# Side-chain edits to a minibinder against an Activator of Hsp90 ATPase homologue domain

The binder covered a surface built from helices, strands and loops, with many aromatic residues and a helical stretch rich in glycine and alanine. That surface belongs to the target, an Activator of Hsp90 ATPase homologue 1/2-like C-terminal domain-containing protein.

Target sequence: MNETRSVVVEREIAHPPEKIWRALTQPHLMEEWLMKNDFSPVVGHRFNLRGEWGGVLDCEVLAVEPNKRLSYAWNFAHEDPAYDLKSVVTFTLVPTSTGTQLRMEQVGFRPDQRQAYGGAKAGWQQFFENLERVLAGLN

Starting binder sequence: SRARAQYEASRDFVEEFADPGDEDALEALEENSGNVKILKKLFSEFVERKAKKWGEGSPEAKKIRGAAEAFYQFLPPLN

Predicted complex (target, then binder):
């Protein structure tokens, strides 16, 4: 069995879960903090994330619990197995007294996928900083 | 912070592919460790320079470009 690692990013966000859910699930908002996409919050829906660098990720919605949990496959195809990725991203939202605890976990990084793992650790910090900016400007 | 995370990830990548003559690239990353836009620019310049130096058809160039693609899938839009 291949051993895998995960990336976790957590934030205490001063917004209700319903507002964060809109930013996680509406394509025009997702484009502002994540990537261009054709997301729909329907289990089994296949979609792409299209990076400004030119690459395309193959995704599939795995779980939708409105305002609570969203999960989707995050797959990058590459001929060299060190540079492909088969992973699952899961967001959880837990209400708090002052807002929401938002947690992202991406699982599935094999030990030889150092560059994807390093990229994910840095990139999710930036995605969430952008997400917080989107939320601050959203009614 | 996201700048610190970007610096550390970029530094680790550059260290994997650097030769002894690439100390200036590592120094530039450290000098700009607080600026995500500059870090991303320095990173891409390093990848392009090394691939060109090795020759685009070489195994070394293919390796660094594949590694960069694996890294780039997590690049957010800049604001």
């Amino acid at each position: 069995m291949n051993e895998t690692r995960s990336v976790v990013v957590e934030r205490e966000i001063a917004h209700p879960p319903e507002k964060i859910w809109r930013a996680l699930t509406q394509p025009h908002l997702m484009e502002e903090w994540l990537m261009k996409n054709d997301f729909s919050p329907v289990v089994g829906h296949r979609f792409n994330l299209r990076g400004e660098w030119g690459g395309v990720l193959d995704c599939e919605v795995l779980a939708v619990e409105p305002n609570k949990r969203l999960s989707y496959a995050w797959n990058f195809a590459h001929e060299d197995p060190a540079y492909d990725l088969k992973s699952v991203v899961t967001f959880t939202l837990v209400p708090t007294s002052t807002g929401t605890q938002l947690r992202m976990e991406q699982v599935g990084f094999r030990p030889d996928q150092r560059q994807a793992y390093g990229g994910a650790k840095a990139g999710w910090q930036q995605f969430f900083e952008n997400l917080e900016r989107v939320l601050a400007g959203l009614n | 912070s996201r700048a610190r995370a970007q610096y550390e990830a970029s530094r680790d990548f550059v260290e994997e592919f650097a030769d002894p003559g690439d100390e200036d690239a590592l120094e530039a990353l450290e000098e700009n460790s607080g600026n995500v836009k500059i870090l991303k620019k320095l990173f891409s310049e390093f990848v392009e320079r090394k691939a060109k130096k090795w020759g685009e058809g070489s195994p070394e160039a293919k390796k660094i470009r594949g590694a960069a693609e694996a890294f780039y899938q997590f690049l957010p839009p800049l604001n």

The 79-residue minibinder met the target through its first helix, fourth helix and C-terminal loop. All structures and binding outcomes here were computed, not measured. Each design was made from and compared with the baseline, the best design up to that point.

## Phe74→Ser + Asn79→Tyr

The binder's Phe74, on helix 4, sat in a target pocket whose lining included Trp74, Leu85, Phe109, Ala120 and Trp124. Its terminal Asn79 only grazed target Glu32 and Arg133. With Phe74→Ser + Asn79→Tyr, the binder ranked below the baseline in predicted binding.

Ser74 reached only target Ala120, Tyr79 found no lasting partner, and binder Pro77 lost its contacts with target Trp33 and Asn130. The emptied pocket was a plausible cause, though the edits were not separated.

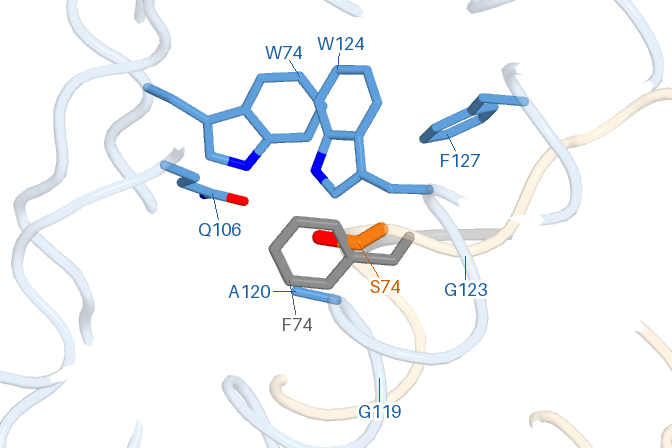
Phe74→Ser, with the old side chain gray, the new one orange, and target residues including Trp74, Ala120 and Trp124 blue. These views use one predicted model apiece and draw its polar contacts as dashes; the description keeps to bonds found in a majority of the models.

## Phe17→Ser

Binder Phe17, on helix 1, made only glancing contact with target Gln115. The computed verdict on Phe17→Ser was reduced binding.

Ser17 had no consistent contact with the target. So small an interface change explained little; the ring may have supported the binder's own fold.

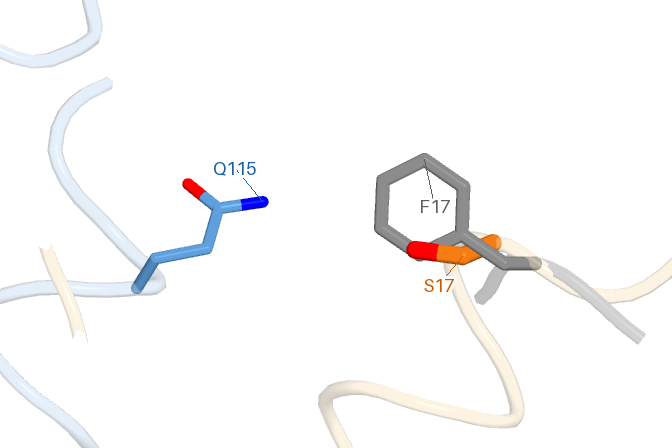
Phe17→Ser beside target Gln115.

## Arg2→Ala

Binder Arg2, on helix 1, lay against target Gln126 and formed a salt bridge with target Glu129. When modeled, Arg2→Ala appeared to enhance binding greatly, and this design became the baseline.

Ala2 nestled against target Gln125, Gln126 and Glu129, with a backbone hydrogen bond to Glu129. Binder Phe74 gained contact with target Phe127, while binder Glu69 lost a hydrogen bond to target His78. The short side chain probably let the helix end sit closer, outweighing an exposed salt bridge.

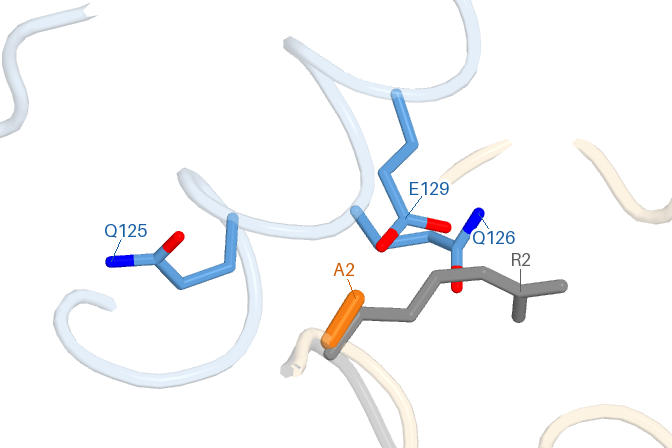
Arg2→Ala with target Gln125, Gln126 and Glu129.

## Pro76→Ala

Pro76, in the binder's C-terminal loop, rested on target Gln126 and Phe127. Set against the baseline, Pro76→Ala was predicted to bind better, and it was carried forward with Ala2.

Ala76 kept the same partners, so the contacts did not explain the gain. Removing proline's backbone constraint may have let the loop settle more comfortably.

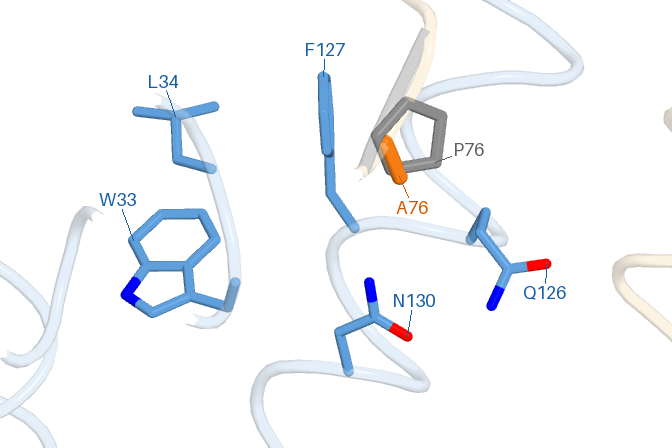
Pro76→Ala with target Trp33, Leu34, Gln126, Phe127 and Asn130.

## Phe74→Tyr

Binder Phe74 filled its largely nonpolar pocket, which also included target Gln106. With Phe74→Tyr in place, predicted binding was weaker than for the baseline.

Tyr74 hydrogen-bonded to target Trp74 and Gln106 but lost target Leu85, Phe109 and Phe127. The new bonds apparently did not repay the cost of burying a hydroxyl and giving up nonpolar contact.

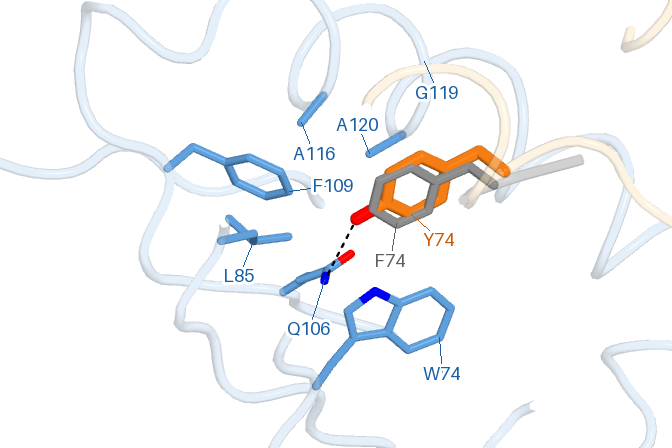
Phe74→Tyr among target residues including Trp74, Leu85, Gln106 and Phe109.

## Phe13→Val + Gly66→Gln

Binder Phe13, on helix 1, leaned on target Gln115, and Gly66, on helix 4, brushed target His78 and Tyr83. With Phe13→Val + Gly66→Gln, the predictions placed the binder far below the baseline.

Val13 still met target Gln115, and Gln66 pressed against target His78 and Tyr83. However, binder Ala67 and Ala70 lost target Tyr83, and binder Phe71 lost target Gly118. Glutamine may have wedged helix 4 away, or valine, a poor helix former, may have unsettled helix 1.

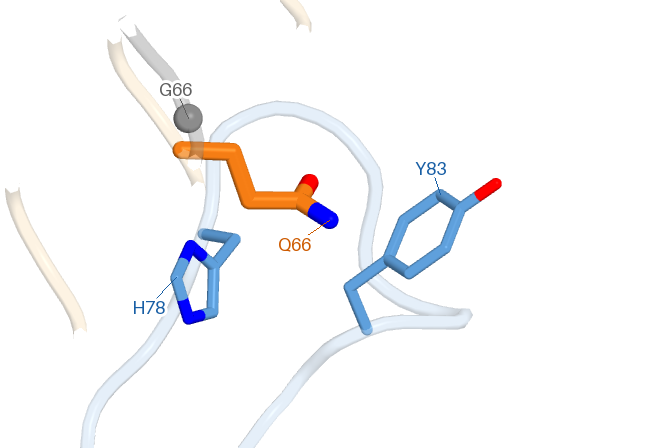
Gly66→Gln with target His78 and Tyr83.

## Ala70→Leu + Gln73→Val

On the binder's helix 4, Ala70 touched target Tyr83, Gln115 and Ala116, while Gln73 met target Leu57 and Phe76 and hydrogen-bonded to target Trp74. The modeled verdict on Ala70→Leu + Gln73→Val was sharply reduced binding.

Leu70 contacted target Phe76, Leu85 and Ala116, while Val73 reached only target Met35. Binder residues 71, 74 and 76 also lost contacts. Crowding at 70 and the missing hydrogen bond at 73 could each have contributed.

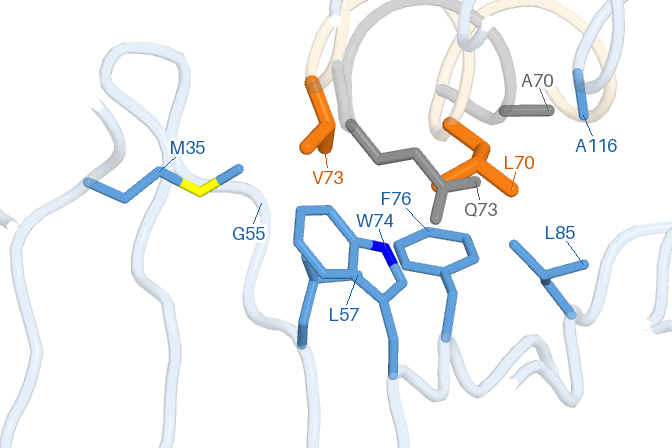
Ala70→Leu + Gln73→Val with target residues including Met35, Trp74, Phe76 and Leu85.

## Phe74→Leu

The ring of binder Phe74 reached target Leu85, Phe109 and Phe127, among other pocket residues. In the model, Phe74→Leu appeared to impair binding severely.

Leu74 held only target Trp74, Gly119, Ala120 and Trp124, and binder Pro77 lost its backbone hydrogen bond to target Asn130. Hydrophobicity without a broad ring seemed insufficient. Size alone did not explain the severity, since the serine-containing design had fallen less far, albeit from an earlier baseline.

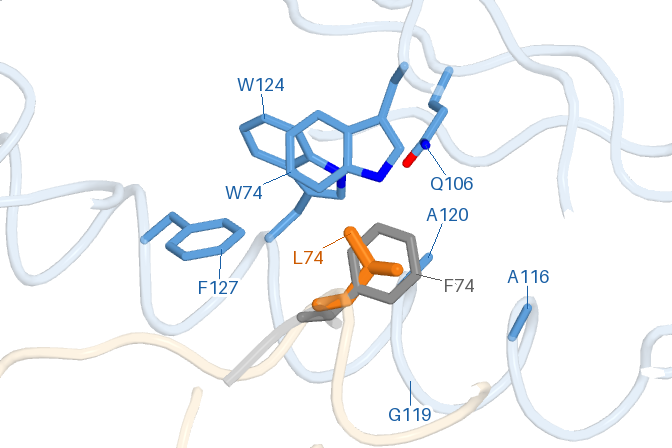
Phe74→Leu with target residues including Trp74, Gly119, Ala120 and Trp124.

## Ala9→Leu + Glu16→Arg

On the binder's helix 1, Ala9 skimmed target Gly118 and Ala122, while Glu16 made a salt bridge to target Arg114 and a hydrogen bond to target Gln115. Relative to the baseline, Ala9→Leu + Glu16→Arg gave far worse computed binding.

Leu9 engaged target Gly118 and Ala122 more fully, but Arg16 kept neither polar bond, and binder Phe13 and Phe71 lost contacts. Repulsion from target Arg114 was a likely factor, though bulk at 9 could also have pushed the helices apart.

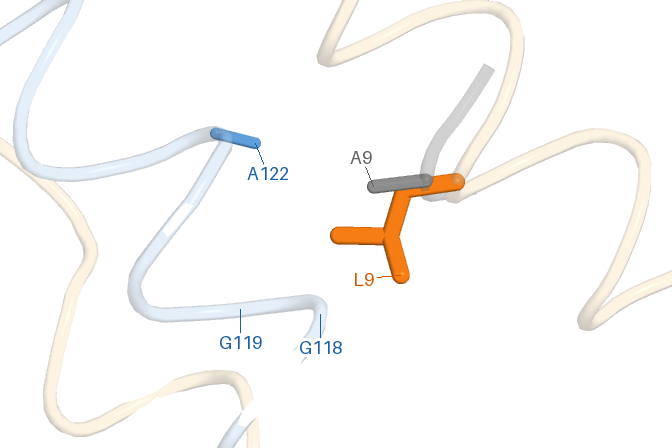
Ala9→Leu with target Gly118, Gly119 and Ala122.

## Gln6→Arg

In the baseline, binder Gln6, on helix 1, scarcely reached target Ala122. With Gln6→Arg in place, expected binding stayed about the same, and the edit was not kept.

Arg6 only grazed target Ala122 and Gly123, suggesting that neither side chain contributed much.

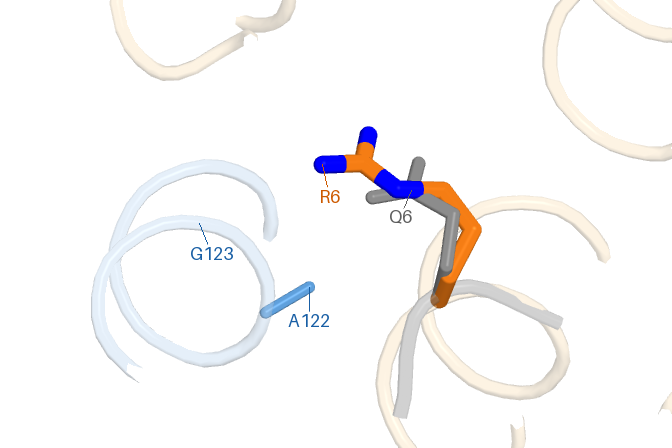
Gln6→Arg near target Ala122 and Gly123.

## Phe74→Arg

Binder Phe74 lay between the target's aromatic side chains and its small Ala116, Gly119 and Ala120. With Phe74→Arg, the design ranked far below the baseline in predicted binding.

Arg74 lay outside the pocket, against target Trp53 and Gly55, and binder Ala67 and Glu69 lost packing contacts. Burying a charge in that pocket was probably too costly.

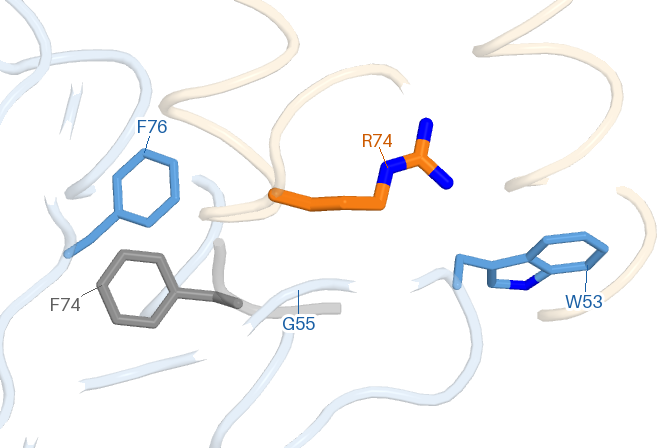
Phe74→Arg, with the old binder laid onto the new pose, beside target Trp53, Gly55 and Phe76.

## Gln73→Trp

Binder Gln73 lay along target Leu57 and Phe76 and hydrogen-bonded to target Trp74. The prediction for Gln73→Trp was greatly reduced binding.

Trp73 spread across target Trp53, Leu57, Phe76, Tyr83, Leu85 and Ala116, but the hydrogen bond disappeared, and binder Ala67 and Ala70 lost target Tyr83. The indole seemed to gain contact at its neighbors' expense. Like the earlier valine design, this one suggested a preference for a slender polar side chain.

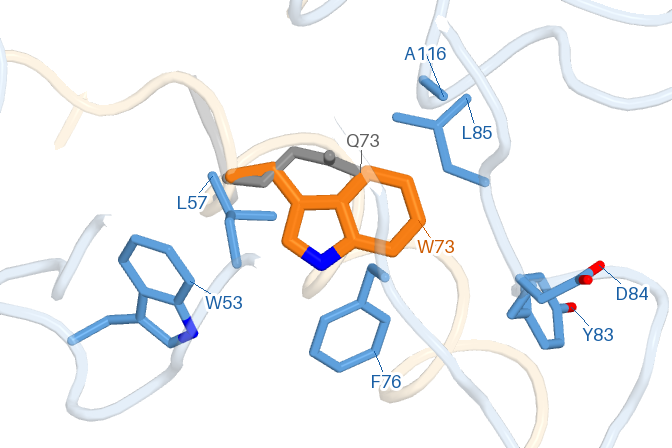
Gln73→Trp with target residues including Trp53, Leu57, Phe76 and Tyr83.

## Phe71→Ser

Binder Phe71, on helix 4, covered target Gly118 and Gly119. Modeling Phe71→Ser indicated impaired binding.

Ser71 merely brushed target Gln115. Binder Leu75 gained contact with target Gly119 and Ala122, but binder Ala76 lost target Gln126 and Phe127. Glycines leave a helix's backbone exposed, and serine was probably too small to cover that flat patch.

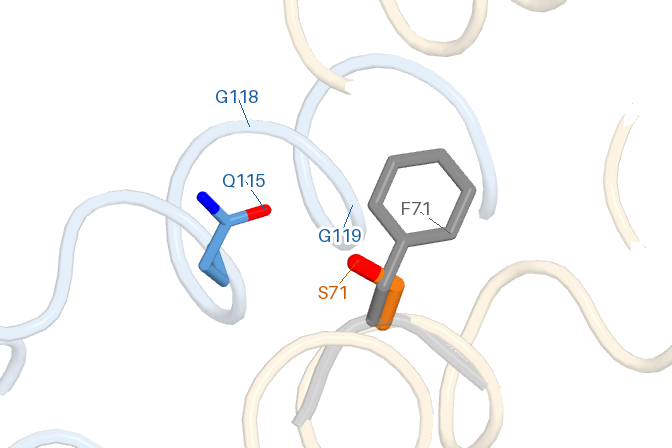
Phe71→Ser with target Gln115, Gly118 and Gly119.

## Phe74→Trp

Binder Phe74 touched target Gln106 in the pocket but could offer it no side-chain hydrogen bond. Compared with the baseline, Phe74→Trp came out about equivalent in predicted binding, so phenylalanine stayed.

The new tryptophan kept every pocket partner, added target Gly123 and hydrogen-bonded to target Gln106. Unlike tyrosine, it retained target Leu85, Phe109 and Phe127, which may be why it was tolerated.

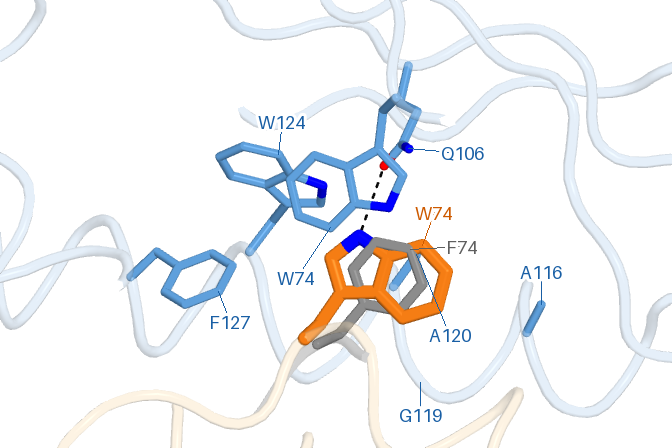
Phe74→Trp with target residues including Trp74, Gln106, Trp124 and Phe127.

## Glu69→Gln

Binder Glu69, on helix 4, rested against target Trp53 and Phe76. With Glu69→Gln in place, modeled binding was about the same as for the baseline, which was retained.

Gln69 kept target Phe76 and traded target Trp53 for a hydrogen bond to target His78. The negative charge therefore seemed dispensable.

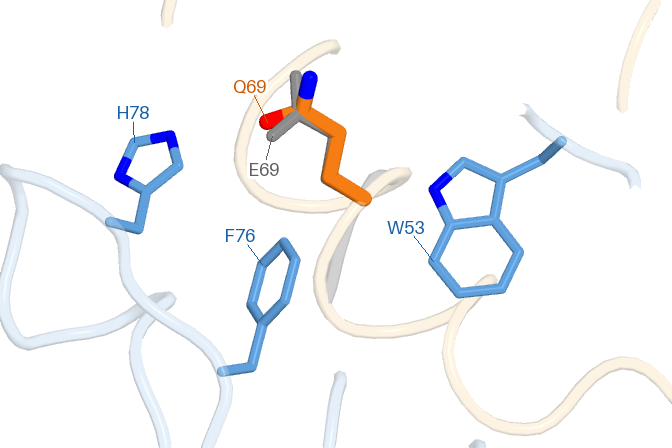
Glu69→Gln with target Trp53, Phe76 and His78.

## Lys40→Arg + Leu75→Gln

Binder Lys40, on helix 3, had no regular target partner, and Leu75, in the C-terminal loop, lightly touched target Phe127. With Lys40→Arg + Leu75→Gln, the binder ranked above the baseline in predicted binding, and both edits were kept.

Arg40 just reached target Gln126, Gln75 skimmed target Trp53 and Phe127, and binder Ala5 gained contact with target Gln125. These small changes did not clearly explain the gain, and neither edit could be credited alone.

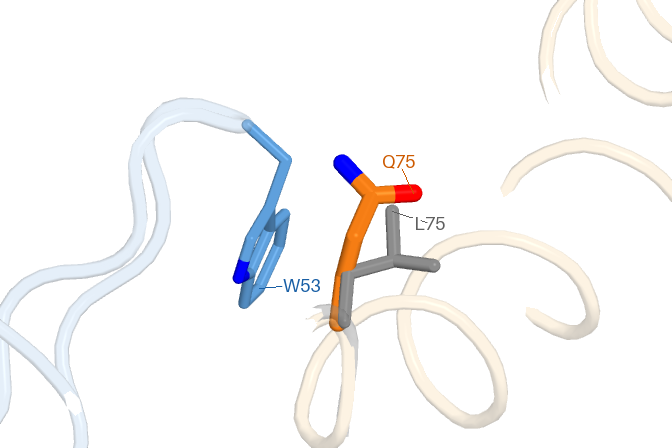
Leu75→Gln beside target Trp53.

## Arg2→Ala + Lys40→Arg + Leu75→Gln + Pro76→Ala

The best design overall combined these four edits. It was predicted to bind far better than the start, and its interface was modeled with confidence.

Final binder sequence: SAARAQYEASRDFVEEFADPGDEDALEALEENSGNVKILRKLFSEFVERKAKKWGEGSPEAKKIRGAAEAFYQFQAPLN

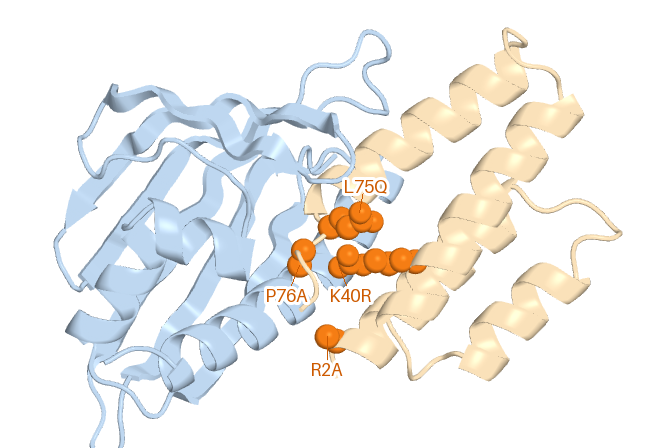
The whole final complex, with the target pale blue, the binder pale orange and the side chains that differ from the start as orange spheres.

## What this target wants from a binder

The predictions favored an interface centered on the binder's helix 4, with phenylalanine or tryptophan at 74 filling the pocket, Phe71 covering the target's glycine patch, and Gln73 hydrogen-bonding to target Trp74. On helix 1 they favored alanine at 2 and phenylalanine at 17, and in the loop, alanine over proline at 76.

Paired edits gave less certain support for Arg40 with Gln75, and for keeping Phe13, small residues at 9, 66 and 70, and Glu16 opposite target Arg114. Binder positions 6 and 69 tolerated the substitutions tried.

The predictions disfavored leucine, arginine, tyrosine and probably serine at binder position 74, tryptophan at 73, and serine at 17 or 71. They also argued against bulk that gained contacts for one side chain while costing its neighbors theirs, especially around target Tyr83 and Gly118.